# Fitting a nanobody to a DUF924 domain-containing protein

The site on this DUF924 domain-containing protein posed a mixed chemical problem. Its largely helical surface interleaved aromatic and aliphatic side chains with acids and bases, so a binder had to cover nonpolar patches while accommodating charges of both signs.

Target sequence: MSADADVKRINAFWFSRSPFEWIDAPAGIDEEIKSDFGDLVLKARQNKLDHWTANSERCLALLVLLDQFSRNLFRGSPDAFSADSKAHEIATRAIIRGFDTDLPVIQASAFYLPLLHNESLVSLLAARCLFERLRKRCVTEEEKKWADMGVEIVRENIYFMELFGRYPGRNSALGRKNTVAEDGYFARQAEQE

Starting nanobody: DVQLVESGGGLVNPGGSLRLSCAASGRASNARNIGWFRQAPGKEREFVVAIFGDVVINDAVSLEGRFTISRDNAKNTVYLQINSLRPEDTAVYYCASSNFNDDLNALREEYMDYWGQGTLVTVSS

Here is the predicted structure of the unmutated complex.
């Protein structure tokens, strides 16, 4: 299949859904993504699709492969996150070039997700500003709720960055031990009255 | 340190209403991700509705607007108002919480960190 056919297939699959399905996905979606897009995810991660950064539609599809479908393919593994640095760089450059402004609100938001996935306060401040700006473009209730969700996710990520300097929710998937502070936060201590 | 206790279940006539409560105990001010799930007899447990921070997440098609979630931060309690109850709403209702997960699929059942014991809702046929 041509690159344009693959780009259209990826974007149609992902953006024909409510963005809340990205958070609370239907049963079987991980298997469907692996079956239908697994080869493209691997190619994207192997730097074989970087020419897709040439325009907004292709770049959107590339980011979906790197940032979103990596999580679906590699859930519970470090590989769910190992493409995040690449996705972050591509998204940052795409935003600088204005690729997000050319797209509908929900599609534009996918350029901001790599920024909130980055364990960096500067990246998170940028993501907050971008979602707040996106909110002003929203027309439908679904768009408004999704932009508000982006702001909430960023707020939570900033909170964890200030407490721990990292996202401790990744610890299990990364095989990474909790710090003492993280253990205290996650402790299931008996309630004391 | 987050404990979830559901209450408010019971036997109700069709068309009736119930308000379920999910009380979070301890200092779980960061239990911002509270979801309701239900499991009907012989069925898989299914997602009903969630609140993430101040954002409500629901499957509007299958809920038909009959389920309303709200939060009382002062009491660390999330409520599920169920209106126009039908026999097919008969299920054990569970609340669940996720501490933090930057994975956008964090509301999936397998990623919930804490679960309540459940409260039974029976709608008479």

All structures and effects described here were computed, and none was measured. Numbering runs sequentially along each chain rather than by an antibody scheme. Each round made one or more swaps in the incumbent, the best design so far.

## Round 1: L107G

Binder L107, in CDR3, lay against target I23 and shared a backbone hydrogen bond with it. In the L107G variant, the predicted interaction was greatly weakened. No reliable pose emerged. Glycine probably both removed nonpolar contact and made the loop more flexible.

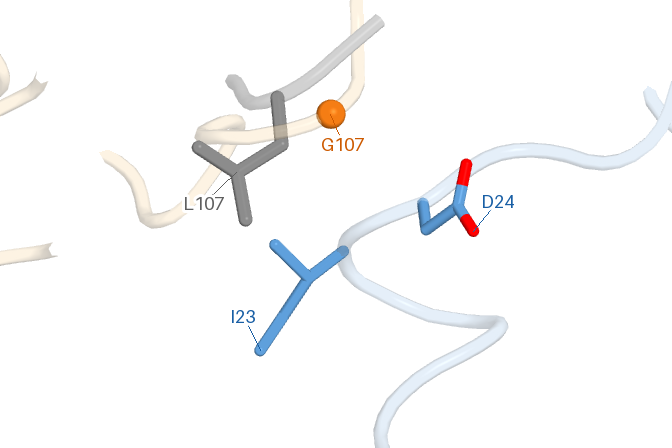
L107G near target I23 and D24, with the old side chain gray, the new one orange and target residues blue. Throughout, dashed lines are the polar contacts of just the one model drawn; the text counts only contacts that most of the models share.

## Round 2: F52V and D54S

In CDR2, binder F52 covered target M149, E152, I153 and E156, while binder D54 sat near the like charge of target E152. In silico, F52V with D54S lowered affinity sharply. The placement became uncertain. Losing the ring may have outweighed any relief of repulsion, but the swaps were not separated.

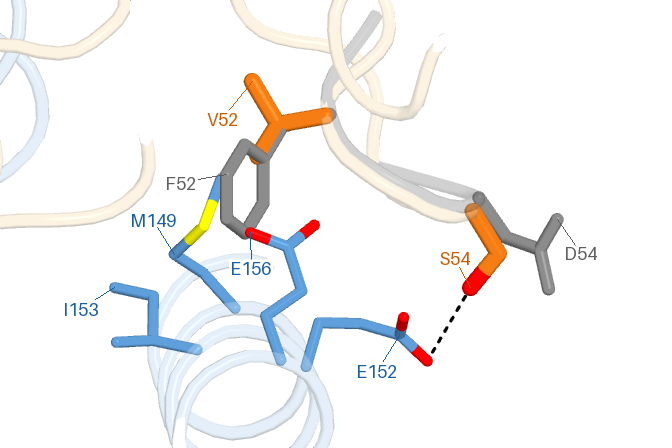
F52V and D54S beside target M149, E152, I153 and E156.

## Round 3: R108L

Binder R108, in CDR3, formed a salt bridge with target D30, though it also approached positive target R75. The R108L variant's affinity was estimated to be lower than the incumbent's. No dependable pose was found, and leucine's inability to pair with the acid was a plausible cause.

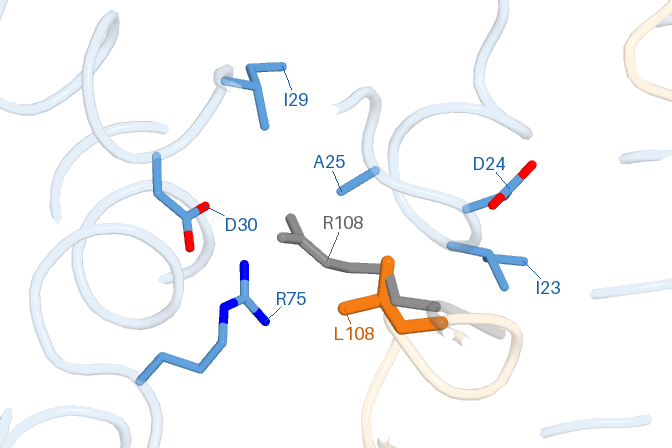
R108L near target I23, I29, D30 and R75.

## Round 4: F52L

This swap changed only binder F52, the ring over target M149, E152, I153 and E156. The predicted effect of F52L on binding was strongly unfavorable. The complex could not be modelled with confidence, suggesting that hydrophobicity alone could not replace a broad, flat ring.

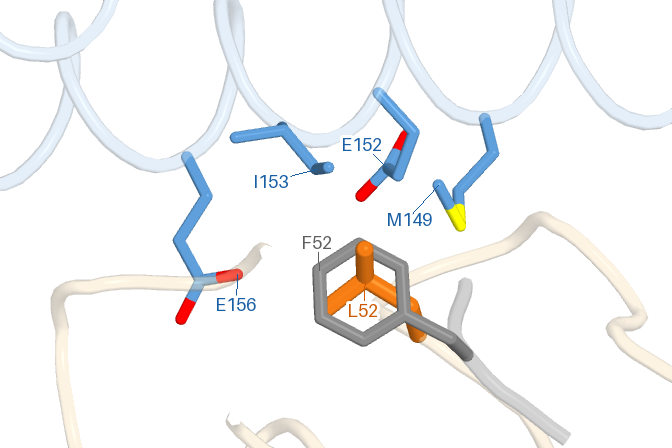
F52L against target M149, E152, I153 and E156.

## Round 5: R32A

Binder R32, in CDR1, paired with target E152 while lying near positive target R155. With R32A present, the binder's hold was expected to loosen. The pose was unresolved. The lost salt bridge had presumably been worth more than the nearby repulsion cost.

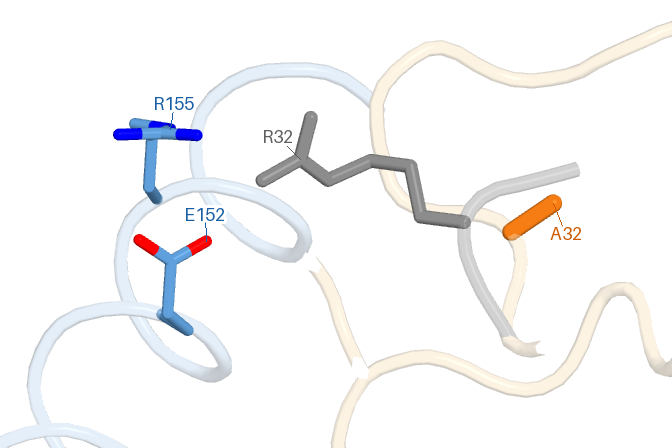
R32A, laid onto the incumbent's pose, near target E152 and R155.

## Round 6: N30R

Binder N30, also in CDR1, rested on target Y159 and Y185. The N30R variant's predicted affinity appeared higher than the incumbent's. Arginine kept both tyrosine contacts and added a salt bridge to target E156, a combination that likely suited its long stem and charged tip. This variant became the incumbent.

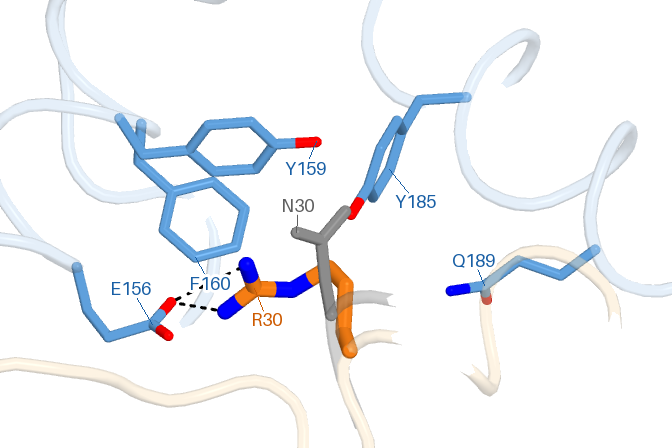
N30R among target E156, Y159 and Y185.

## Round 7: R30G

Binder R30 now linked target E156 with the two tyrosines. In the R30G variant, the modelled interaction was weakened. No trustworthy pose resulted, consistent with glycine supplying neither charge nor side-chain packing.

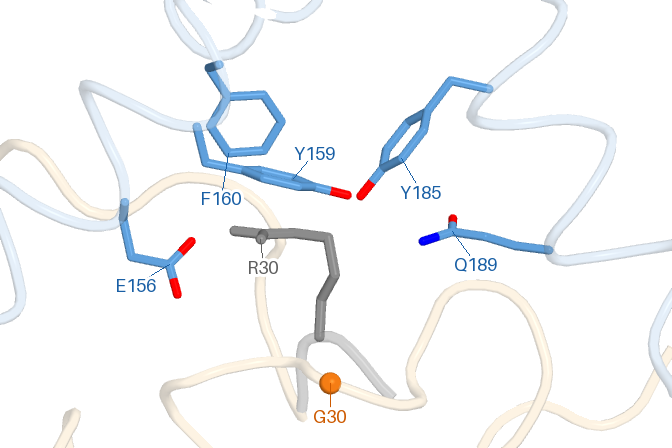
R30G, laid onto the incumbent's pose, near target E156, Y159 and Y185.

## Round 8: R27K and N105S

Binder R27, in CDR1, lay along target Y185, R188 and Q189, with a backbone hydrogen bond to target Q192. Binder N105, in CDR3, hydrogen-bonded to target R75. In silico, R27K with N105S lowered affinity. The lysine found no stable contact, and the serine only grazed target W22, I23 and R75. Either loss could have been responsible.

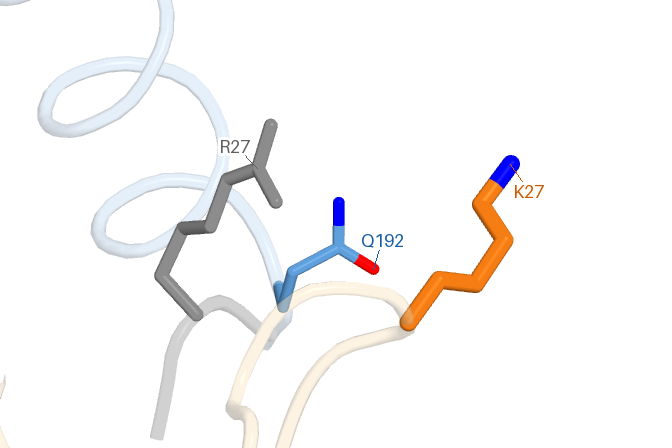
R27K near target Q192, with the old binder laid onto the new pose.

## Round 9: N99E

Binder N99, in CDR3, touched target F186. The N99E variant's affinity was estimated to be far higher than the incumbent's. The glutamate only brushed target E156, F160 and F186, so its own contacts did not explain the gain. The benefit may have come through CDR1, where binder G26 and R27 gained backbone hydrogen bonds to target Q192 and Q189, respectively. N99E was carried forward.

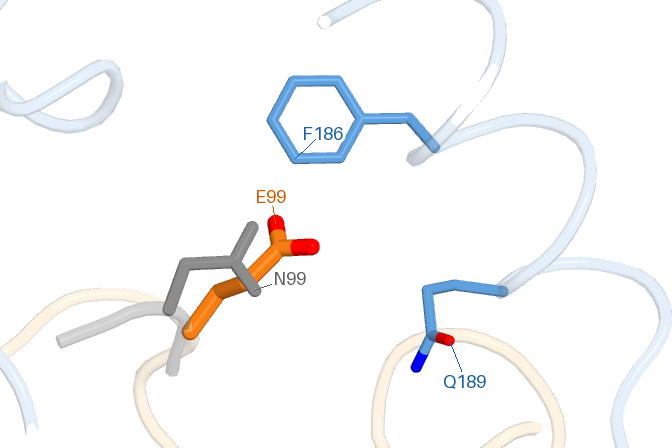
N99E near target F186 and Q189.

## Round 10: R30N

This swap restored asparagine in place of binder R30, which paired with target E156 and touched target Y159 and Q189. The computed effect of R30N was strongly unfavorable. With no secure pose, the result again suggested that this position needed arginine's reach and charge.

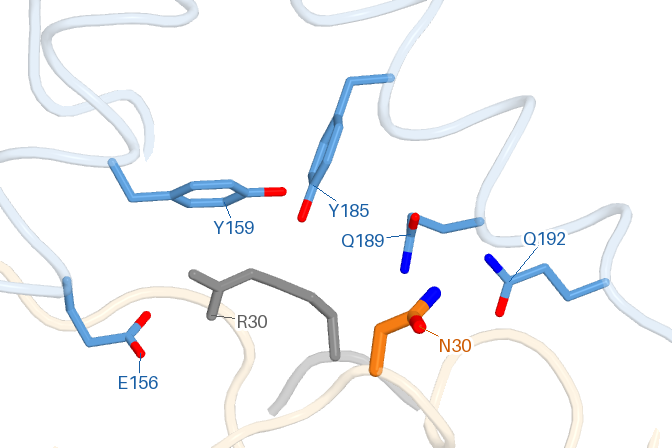
R30N near target E156, Y159 and Q189.

## Round 11: F52N and N101L

Binder F52 covered target M149, E152 and I153, whereas binder N101, in CDR3, only skimmed target I153 and E156. With F52N and N101L present, the hold was predicted to loosen greatly. No convincing pose emerged. Round 4 made the missing ring the likelier cause, although N101L was not tested alone.

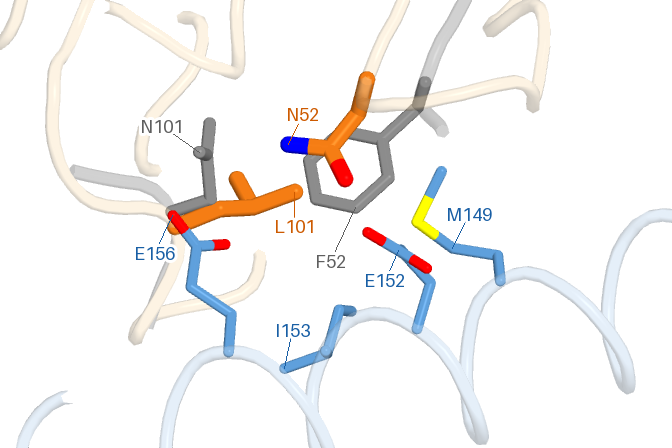
F52N and N101L near target M149, E152, I153 and E156.

## Round 12: D103I

Binder D103, in CDR3, formed a salt bridge with target R71. The D103I variant's computed affinity appeared lower than the incumbent's. Isoleucine nestled against target L113, L116, H117, W146, M149 and I153, but the salt bridge vanished, as did the CDR1 backbone bonds to target Q189 and Q192. Accommodating this bulkier nonpolar group may have shifted the binder at a cost elsewhere.

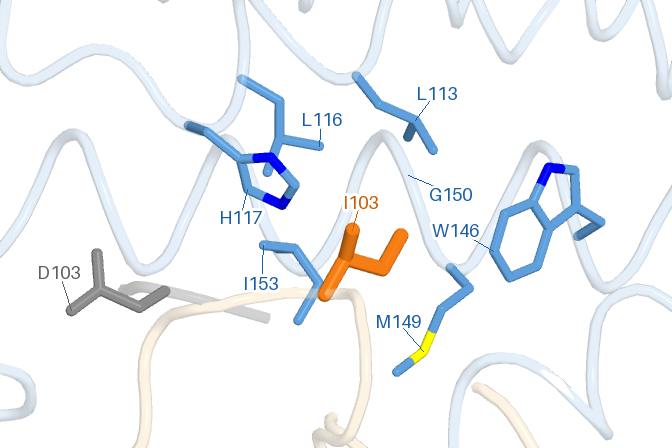
D103I among target L113, H117, W146 and I153, with the old binder laid onto the new pose.

## Round 13: N101V and N105D

Binder N101 still skimmed target I153 and E156, and binder N105 hydrogen-bonded to target R75. In the N101V and N105D variant, the predicted interaction was strengthened. Valine remained peripheral, while aspartate formed a salt bridge with target R75. That charge pair was a plausible explanation, though neither swap was isolated. Both entered the incumbent.

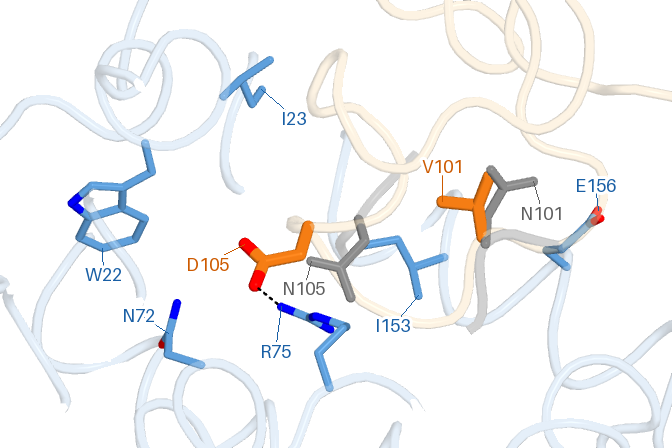
N101V and N105D near target R75, I153 and E156.

## Round 14: F100A

Binder F100, in CDR3, sat against target F160, G169 and F186. In silico, F100A lowered affinity steeply. Alanine still touched both target phenylalanines but lost target G169, and the backbone bond between binder G26 and target Q192 disappeared. A methyl group probably filled too little of this aromatic recess.

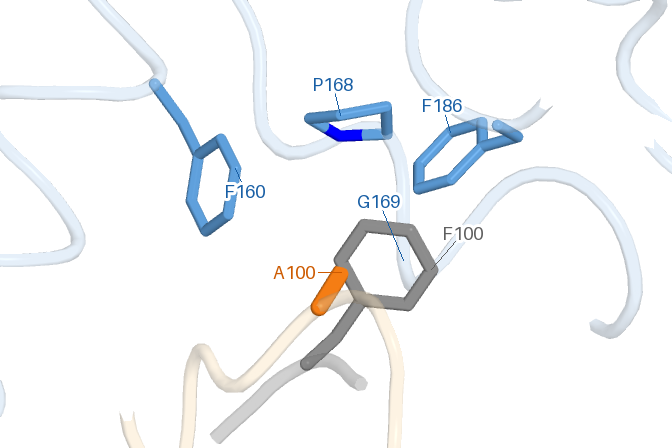
F100A among target F160, P168, G169 and F186.

## Round 15: D103S and E109Q

Binder D103 paired with target R71 and touched target H117, while binder E109, also in CDR3, had no lasting contact. The affinity of the D103S and E109Q variant was estimated to exceed the incumbent's. Serine kept only the histidine contact, and glutamine gained a hydrogen bond to target D24 and a backbone bond to target I23. Removing a negative charge near target D24 may have helped, but credit could not be divided. The salt bridge to target R71 was apparently dispensable in this pairing, and both swaps were kept.

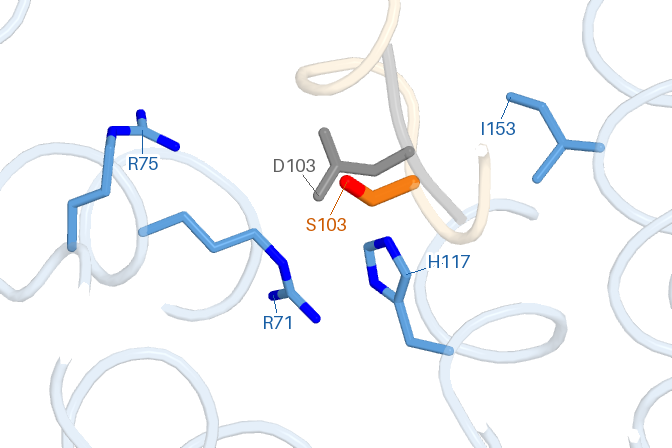
D103S near target R71, R75, H117 and I153.

## Round 16: R27K

Binder R27 now lay across target F186, Q189 and A190. The predicted effect of R27K alone was unfavorable. Lysine retained the last two contacts but lost target F186, and neighboring binder S25 and G26 let go of target E193 and Q192. Since the charge was unchanged, arginine's longer, flat-ended shape probably mattered.

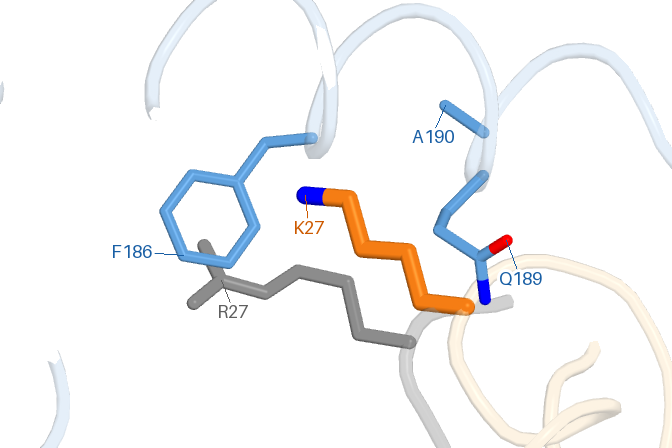
R27K beside target F186, Q189 and A190.

## What this target wants from a binder

The best design carried N30R, N99E, N101V, D103S, N105D and E109Q. It had a confidently modelled interface and was predicted to bind far better than the starting nanobody.

Final sequence: DVQLVESGGGLVNPGGSLRLSCAASGRASRARNIGWFRQAPGKEREFVVAIFGDVVINDAVSLEGRFTISRDNAKNTVYLQINSLRPEDTAVYYCASSEFVDSLDALRQEYMDYWGQGTLVTVSS

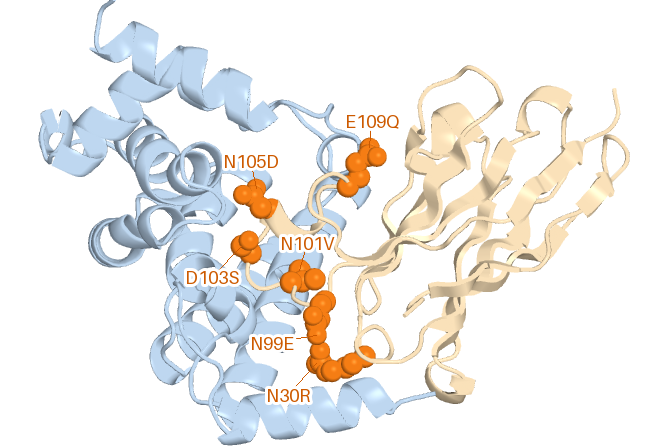
The final complex, with the target pale blue, the binder pale orange and side chains that differ from the start as orange spheres.

The predictions favored aromatic rings at two binder positions: F52 over target E152, I153 and E156, and F100 against target F160, G169 and F186. They favored arginine at binder positions 30 and 32, facing the acidic target pair E152 and E156, and at position 27, lying along target F186, Q189 and A190.

In CDR3, they favored E99, probably for an indirect reason. Binder D105 opposite target R75 and Q109 beside target D24 were favored only with their companion swaps, V101 and S103. Binder L107 and R108 were better kept than changed when tested, although their original contacts with target I23 and D30 did not persist in the final model.

The predictions argued against shrinking either aromatic ring, replacing these arginines (even with lysine at binder position 27), putting glycine at position 107, or adding nonpolar bulk at position 103.